Target, a type I restriction modification DNA specificity domain-containing protein from Bacteroidales: MEYKKYKLGDICKIFGRIGFRGYTTEDLVSSPANGAISLSPSNIVDGVMDLSKCTYINWEKYEESPEIKIASNDIVIVKTGNSYGRTAIIRNVEHPMTLNPQFVVLKNIQINPVYLSYFLKTDEFQKQVYGIVGGSAIPTLSQENLARLIVRVPNENIQNTIADILDSLEGKIEVNKRINDKFRGDGKATL

Starting design, a 63-residue minibinder: EYENLTPGEQEEVDRGQREENRAELAELEGEVEAAVEKYKGTWNEDDLYIFKFAAAKALKRVH

A model of the two together, with the target as the first chain:
């Protein structure tokens, strides 16, 4: 069976917040009615998005950087700090979302994005990330170096099958977590 | 309601939940094993590795 190796930058576009378009505490807002989510590394827990606590930035700052407005099936990767290499796929965007400066986003993904999201979490990929960041006093995964990292891409049928099975598994786990949380969160045992 | 139960009644509910979690894990482990068996002749070892790695990571969140 044959698969192909690609540079990550050959199968998607990589964007990050441009430095002179950064924001400060003056740009933060306290309500989603007044701004967009600015995604931070703490919003990725065990490879899954957790939006229970969010930072928001005003609409002007959100609109200033259209290339990092997050859409469904985009993949985000932490490029800076102790969480470098942390990653998640964005499945549902119910509120406008953008990135804080620690992230890049993968857009226009030319393979199954769900498969890619699982591959990026493997030791095979994460060891490559460590190889370009390791030994630094301040870990930073540059977009140029990230674009050179190698992705193994099986044929489309295999990508889709792996993605479908893993999504089904994750979905079952997530449903059971919600049932358990509701049971204990209610303070009541329901029949 | 759970908070109105005696400590003994609460432990019986909690024990039942632990048994359900253990059964869920076993079922999901069985599904992963079945997928590995089904595809080991079709997927190469690297594809199986990616699948097994991701599945194992997900199953740790059950327990």
């Amino acid at each position: 069976m044959e698969y192909k190796k690609y540079k990550l930058g050959d199968i998607c576009k990589i964007f990050g917040r441009i430095g002179f378009r950064g924001y400060t505490t003056e740009d933060l807002v306290s309500s989603p009615a007044n701004g967009a989510i600015s995604l931070s590394p703490s919003n990725i827990v065990d490879g899954v998005m957790d939006l229970s606590k969010c930072t928001y930035i005003n609409w002007e700052k959100y609109e200033e950087s259209p290339e990092i407005k997050i859409a469904s099936n985009d993949i985000v990767i932490v490029k800076t700090g102790n969480s470098y290499g942390r990653t998640a796929i964005i499945r549902n965007v119910e509120h406008p979302m953008t990135l804080n400066p620690q992230f890049v986003v993968l857009k226009n993904i030319q393979i199954n994005p769900v498969y890619l999201s699982y591959f990026l979490k493997t030791d095979e990929f994460q060891k490559q990330v460590y190889g370009i960041v390791g030994g630094s006093a301040i870990p930073t995964l540059s977009q140029e170096n990230l674009a050179r990292l190698i992705v193994r891409v099986p044929n489309e049928n295999i990508q889709n099958t792996i993605a479908d099975i893993l999504d089904s598994l994750e979905g079952k786990i997530e449903v059971n977590k919600r049932i358990n949380d509701k049971f204990r969160g209610d303070g009541k045992a329901t029949l | 309601e759970y908070e109105n139960l005696t400590p003994g009644e609460q432990e019986e509910v909690d024990r039942g939940q632990r048994e359900e979690n253990r059964a869920e894990l076993a079922e999901l482990e069985g599904e992963v094993e079945a997928a590995v068996e089904k595809y080991k002749g079709t997927w190469n070892e690297d594809d199986l590795y990616i699948f097994k790695f991701a599945a194992a990571k997900a199953l740790k969140r059950v327990h």

The site is mostly helical. Binder helix 1 follows the target from Thr161 to Arg184, mixing hydrophobic packing with hydrogen bonds and salt bridges. Trp43, in the connecting loop, rests against target Ile158, Thr161 and Ile162. Helix 2 shares this surface and also reaches target Tyr115 through Asp123 and the strand residue Arg152.

All structures here are modelled, and the effects on binding are estimates that no experiment has tested. Each variant is built on, and compared with, the best design so far, called the incumbent.

## Variant 1: E31Q

E31Q is predicted to weaken binding. Glu31, on helix 1, forms a salt bridge with target Lys172. Glutamine has a similar reach but no charge, which plausibly accounts for the loss, although the variant cannot be placed reliably on the target.

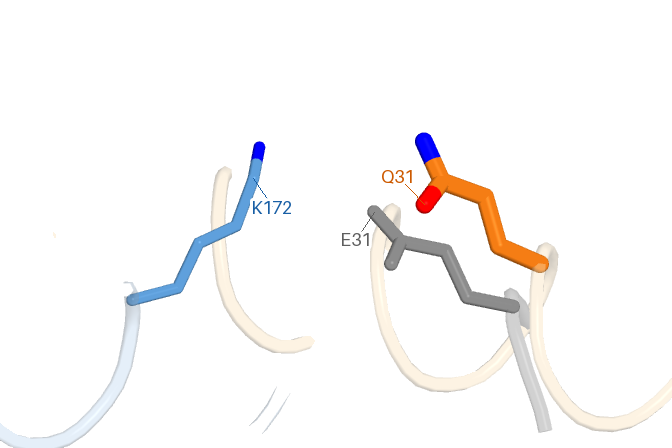
E31Q beside target Lys172, with the old side chain in gray, the new one in orange and the target residue in blue. Throughout, dashed lines are the polar contacts of just the one model drawn; the description keeps to bonds found in a majority of the models.

## Variant 2: Q17R+Y39L

Q17R+Y39L comes out behind in the prediction. On helix 1, Gln17 hydrogen-bonds to target Asn180, and Tyr39 lies against target Thr161 and Ile165. Either change could disturb these contacts, but the new binding arrangement is uncertain.

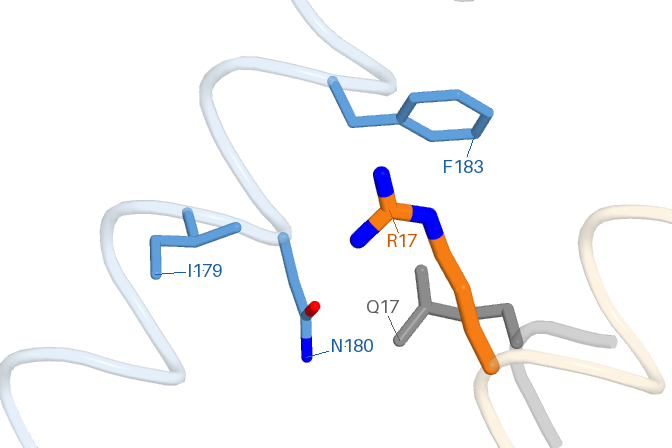
Q17R overlaid on the earlier design's pose, near target Ile179, Asn180 and Phe183.

## Variant 3: E20R

With E20R, the modelled interaction gets much stronger. Glu20, on helix 1, has no lasting contact, whereas Arg20 lies against target Ile179 and Phe183 and hydrogen-bonds to Asn180. Its long aliphatic stem and polar tip appear to suit this mixed patch.

Binder Gln17 and the Tyr2 backbone also gain hydrogen bonds to target Arg184, and Asn21 replaces Glu24 in bonding to target Asn176. This variant becomes the incumbent.

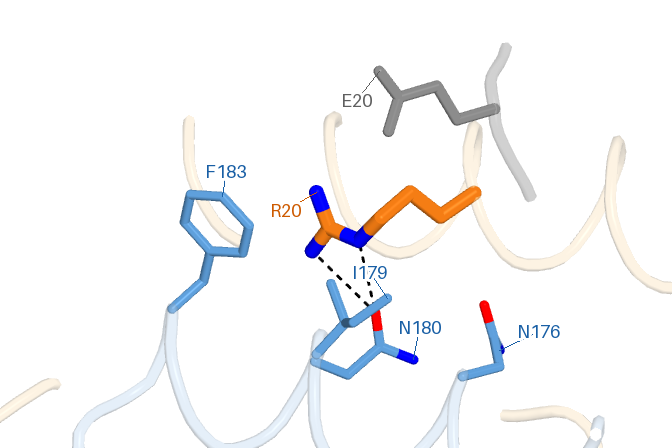
E20R among target Asn176, Ile179, Asn180 and Phe183.

## Variant 4: D46P+H63Y

D46P+H63Y is predicted to be deleterious. Binder Asp46, early in helix 2, hydrogen-bonds to target Tyr3 and forms a salt bridge with target Arg152. Proline loses both, retaining packing and a backbone hydrogen bond with Arg152. At the binder's C terminus, Tyr63 loses the backbone hydrogen bond that His63 makes to target Asn180. Either change may be responsible.

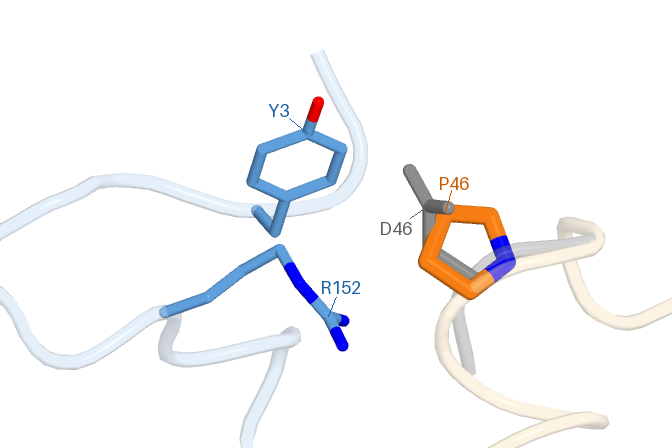
D46P with target Tyr3 and Arg152.

## Variant 5: D14Q+K57D

The modelled interaction gets weaker with D14Q+K57D. Asp14, on helix 1, forms a salt bridge with target Arg184, while Lys57, on helix 2, touches target Lys121. Neither replacement holds a contact. Binder Tyr2 and Gln17 also lose their hydrogen bonds to Arg184, suggesting that Asp14 helps organize this region.

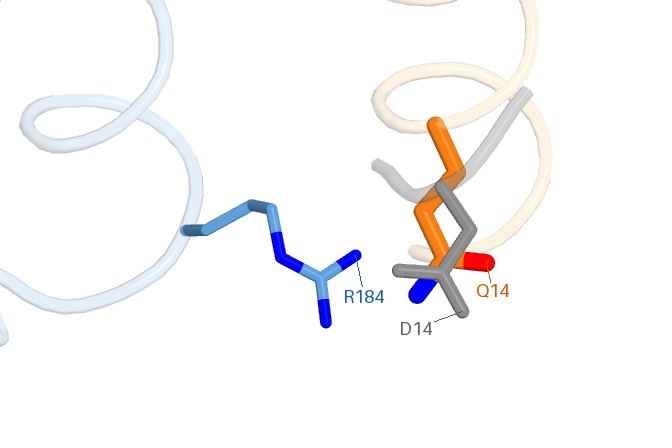
D14Q beside target Arg184.

## Variant 6: K57R+H63N

K57R+H63N is predicted to be neutral. Arg57 still touches target Lys121, and Asn63 preserves the backbone hydrogen bond to target Asn180, consistent with the unchanged outcome. The incumbent stays.

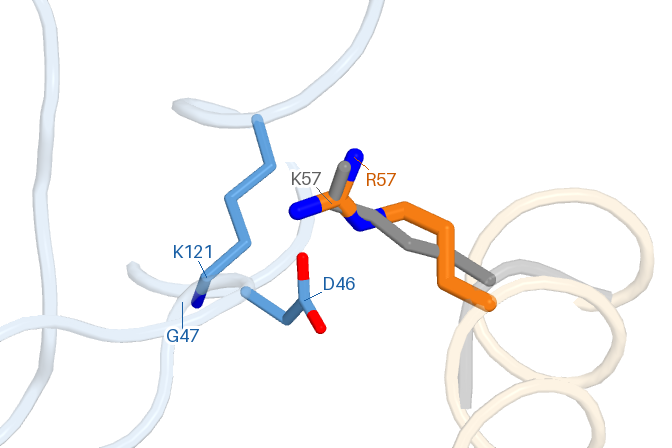
K57R near target Asp46, Gly47 and Lys121.

## Variant 7: D14Q+L28Y

D14Q+L28Y comes out far behind in the prediction. Tyr28, on helix 1, keeps leucine's contacts with target Leu169, Lys172 and Ile173 and adds a hydrogen bond to Asn176. However, the salt bridge and hydrogen bonds to target Arg184 disappear, as in variant 5. The larger penalty here may reflect the bulk of Tyr28, though neither change is tested alone.

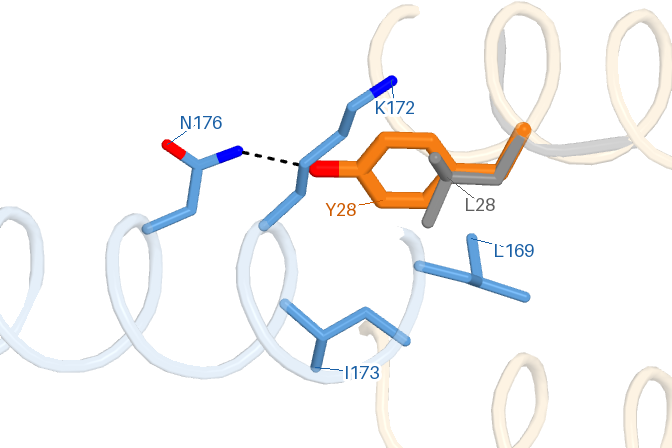
L28Y against target Leu169, Lys172, Ile173 and Asn176.

## Variant 8: L28D

L28D is predicted to be severely damaging. The model finds no dependable placement for this variant. A short, charged side chain probably cannot replace leucine against target Leu169 and Ile173, even with Lys172 nearby, because burying a carboxylate is costly.

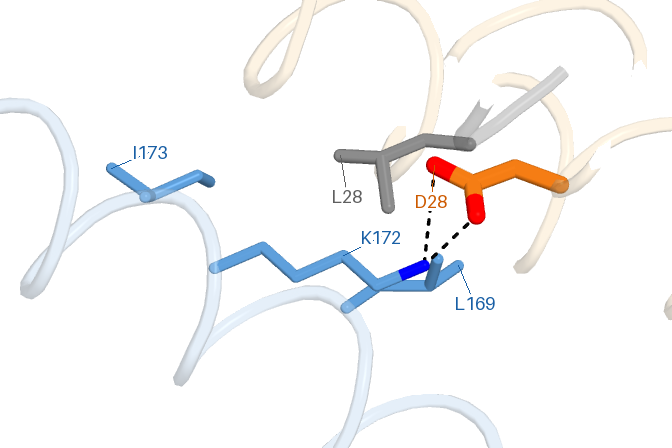
L28D with target Leu169, Lys172 and Ile173.

## Variant 9: D47M+V62W

D47M+V62W is predicted to weaken binding greatly. On helix 2, Met47 keeps aspartate's contact with target Pro154 but trades target Ile158 for target Tyr3 and Arg152. In the binder's tail, Trp62 keeps valine's contact with target Ile173 and adds Asn176. Meanwhile, binder Tyr2 and Asp14 let go of target Arg184, so the larger side chains may shift how the binder sits.

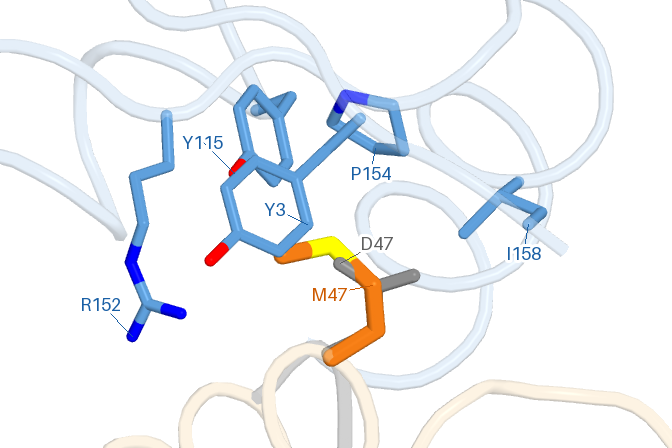
D47M among target Tyr3, Tyr115, Arg152, Pro154 and Ile158.

## Variant 10: F51M

F51M makes the modelled interaction weaker. Phe51, on helix 2, covers target Ile165 and Leu166, while methionine reaches only Ile165. The broad, rigid ring seems to fill this hydrophobic surface better than a flexible chain.

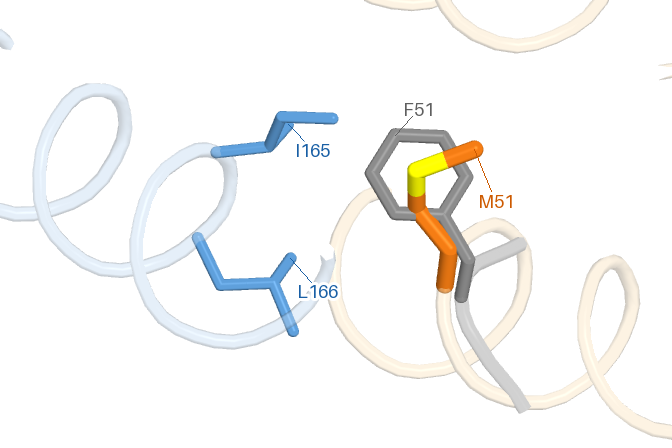
F51M against target Ile165 and Leu166.

## Variant 11: T42Y+A54Y

T42Y+A54Y is predicted to be strongly deleterious. Loop residue Thr42 has no persistent contact, whereas Ala54, on helix 2, sits against target Tyr118 and Leu166. Crowding at position 54 is a reasonable guess, but the changes are paired and the resulting geometry is unreliable.

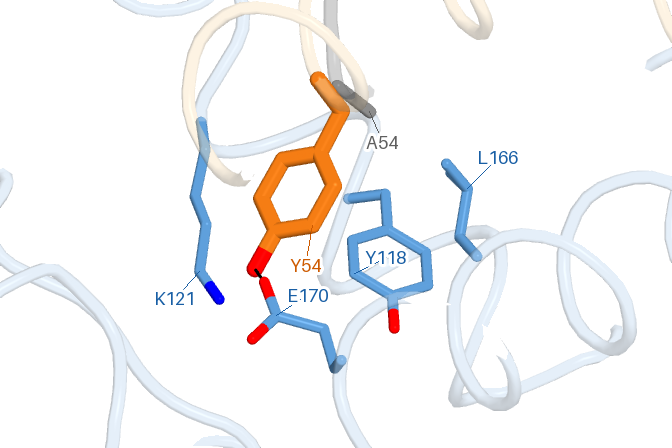
A54Y near target Tyr118, Lys121, Leu166 and Glu170.

## Variant 12: L28Y+F51Y

The prediction puts L28Y+F51Y far behind. Both tyrosines retain the earlier packing partners, and Tyr28 again bonds to target Asn176. Elsewhere, binder Tyr2 and Gln17 lose hydrogen bonds to target Arg184, and Arg20 loses its bond to target Asn180. Extra bulk at position 28 may displace helix 1, and the Tyr51 hydroxyl may suit its nonpolar surroundings poorly.

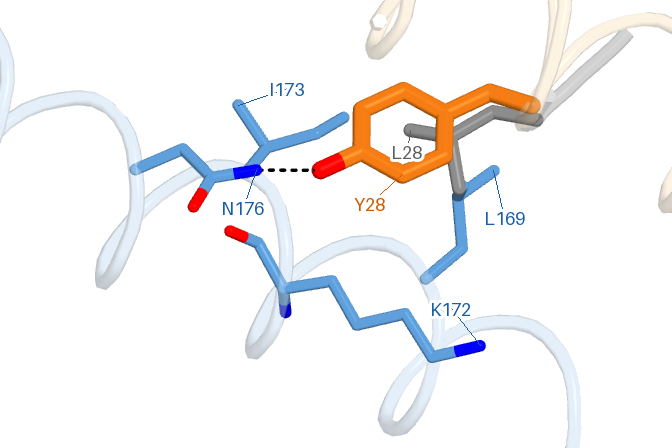
L28Y with target Leu169, Lys172, Ile173 and Asn176.

## Variant 13: Y2I+E31D

With Y2I+E31D, the modelled interaction gets much weaker. Asp31 preserves the salt bridge to target Lys172. In the N-terminal loop, Ile2 loses both the packing and the backbone hydrogen bond that Tyr2 makes with target Arg184. This points toward position 2, though the shorter acid at 31 may contribute.

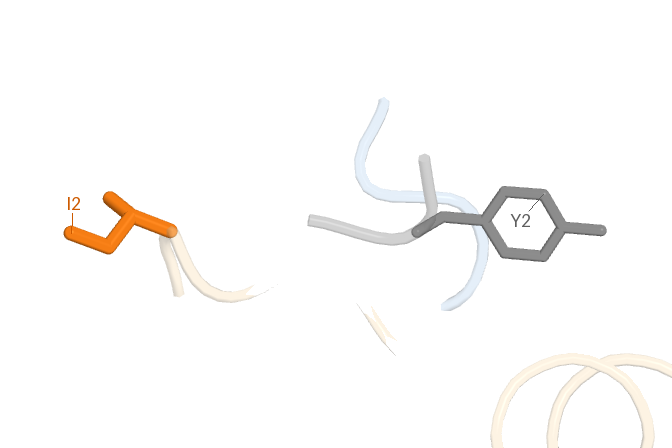
Y2I, with the old binder overlaid on the new pose and no target residue close enough to draw.

## Variant 14: Y2A+A58G

Y2A+A58G is predicted to be highly damaging. Ala2 lacks the ring that rests on target Arg184. Ala58 only grazes target Leu169, Glu170 and Ile173, but glycine there could destabilize helix 2. With no trustworthy model of the bound variant, both explanations remain tentative.

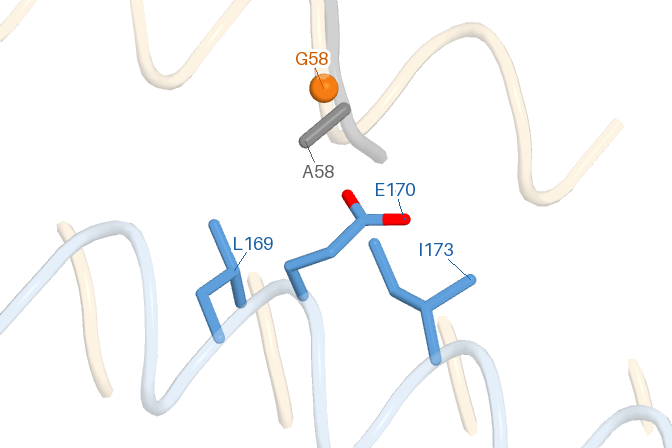
A58G near target Leu169, Glu170 and Ile173.

## Variant 15: Q17R

Q17R alone is predicted to weaken binding. Arg17 still touches target Asn180, but glutamine's hydrogen bond to target Arg184 gives way to two positive charges in close proximity. Binder Tyr2 also loses its backbone bond to Arg184. Repulsion is a likely cause.

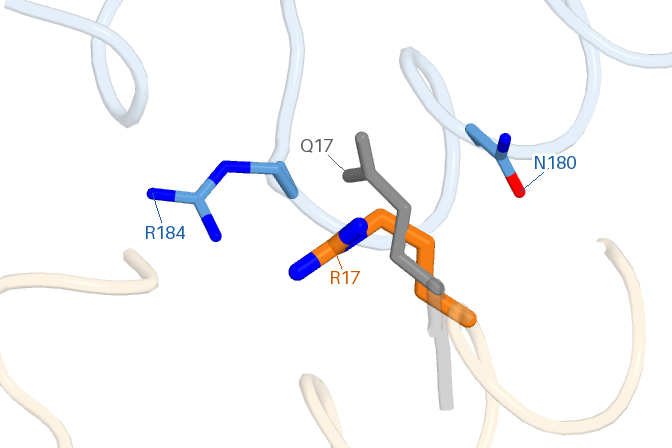
Q17R beside target Asn180 and Arg184.

## Variant 16: Y49D+F53R

Y49D+F53R comes out ahead in the prediction. On helix 2, Tyr49 only brushes target Asp123, whereas Asp49 forms a salt bridge with target Arg152, which binder Asp46 gives up. Arg53 loses phenylalanine's packing against target Thr122 and Asp123, while binder Lys57 gains a salt bridge to Asp123.

The rearranged charge pairs may outweigh the repulsion of Asp49 by target Glu124 and of Arg53 by target Arg152, but the contacts do not clearly explain the gain. Neither change can be credited alone, and both join E20R in the new incumbent.

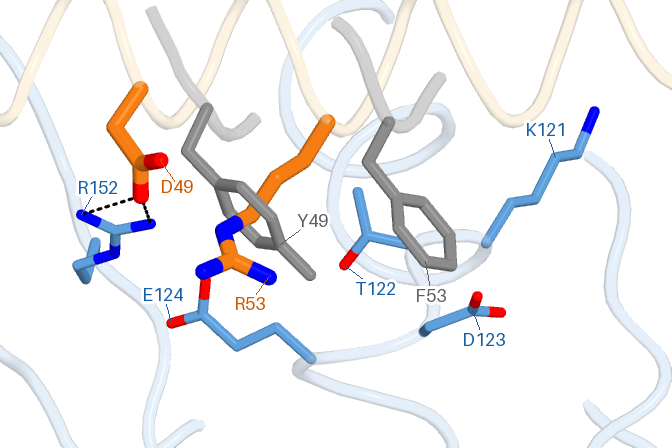
Y49D+F53R with target Lys121, Thr122, Asp123, Glu124 and Arg152.

## Variant 17: K57Q

K57Q is predicted to be tolerated, leaving binding about the same. Gln57 still touches target Lys121 but loses the salt bridge to Asp123. Binder Arg53 takes over that bridge and binder Asp46 pairs again with target Arg152, which may compensate. The incumbent keeps Lys57.

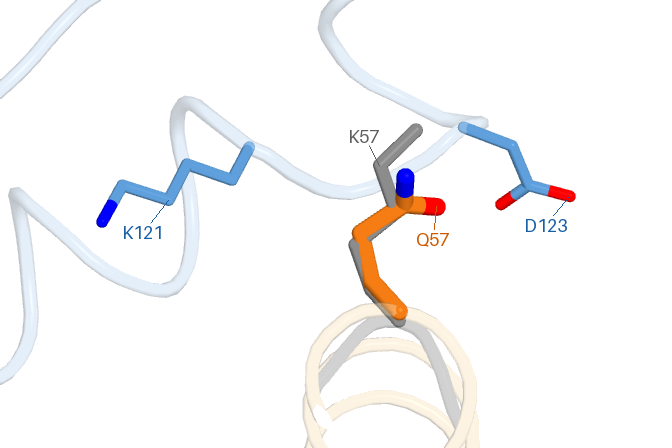
K57Q beside target Lys121 and Asp123.

## Variant 18: D47H+A55F

D47H+A55F is predicted to weaken binding sharply. On helix 2, Asp47 rests against target Pro154 and Ile158, and Ala55 lightly contacts target Leu166 and Leu169. Either new ring might crowd the interface, but the variant's placement is too uncertain to tell.

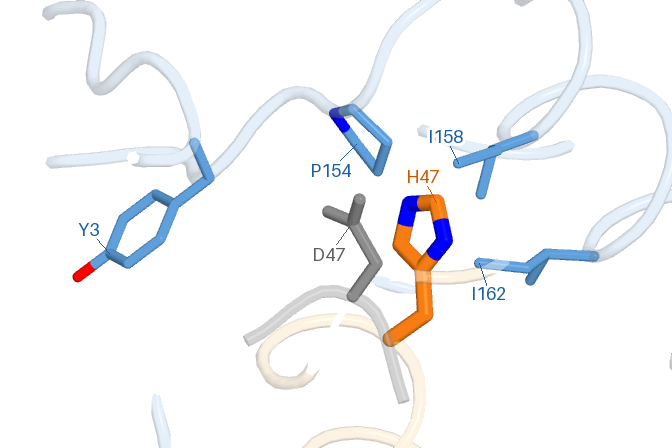
D47H overlaid on the earlier design's pose, near target Tyr3, Pro154, Ile158 and Ile162.

## Final design

The best design carries E20R+Y49D+F53R and comes out far ahead of the start in the prediction, with a confidently modelled interface.

Final sequence: EYENLTPGEQEEVDRGQRERNRAELAELEGEVEAAVEKYKGTWNEDDLDIFKRAAAKALKRVH

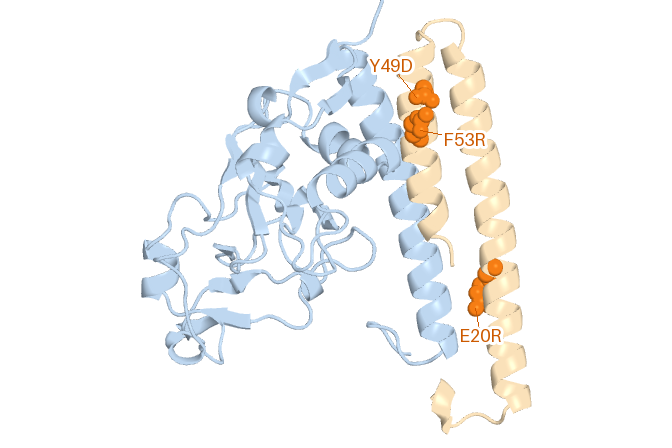
The final complex, with the target in pale blue, the binder in pale orange and the side chains that differ from the start as orange spheres.

## What this target wants from a binder

The predictions favor a hydrophobic center flanked by polar contacts. On the binder, single changes support arginine at 20 against target Ile179, Asn180 and Phe183, leucine at 28 against target Leu169 and Ile173, and phenylalanine at 51 beside target Ile165. They also favor an acid at 31 for target Lys172, and glutamine over arginine at 17. Binder Trp43, Ile50 and Arg61 contribute further contacts but are never varied.

Paired changes suggest, less directly, keeping binder Tyr2 and Asp14 around target Arg184, and combining Asp49 with Arg53 near target Arg152. Position 57 accepts lysine, arginine or glutamine in the backgrounds tried.

The predictions disfavor aspartate at 28 and, in paired changes, tyrosine at 28, proline at 46, glycine at 58 and larger side chains at 47, 54, 55 or 62. An added local contact is a poor guide when it comes with lost contacts elsewhere, especially around target Arg184.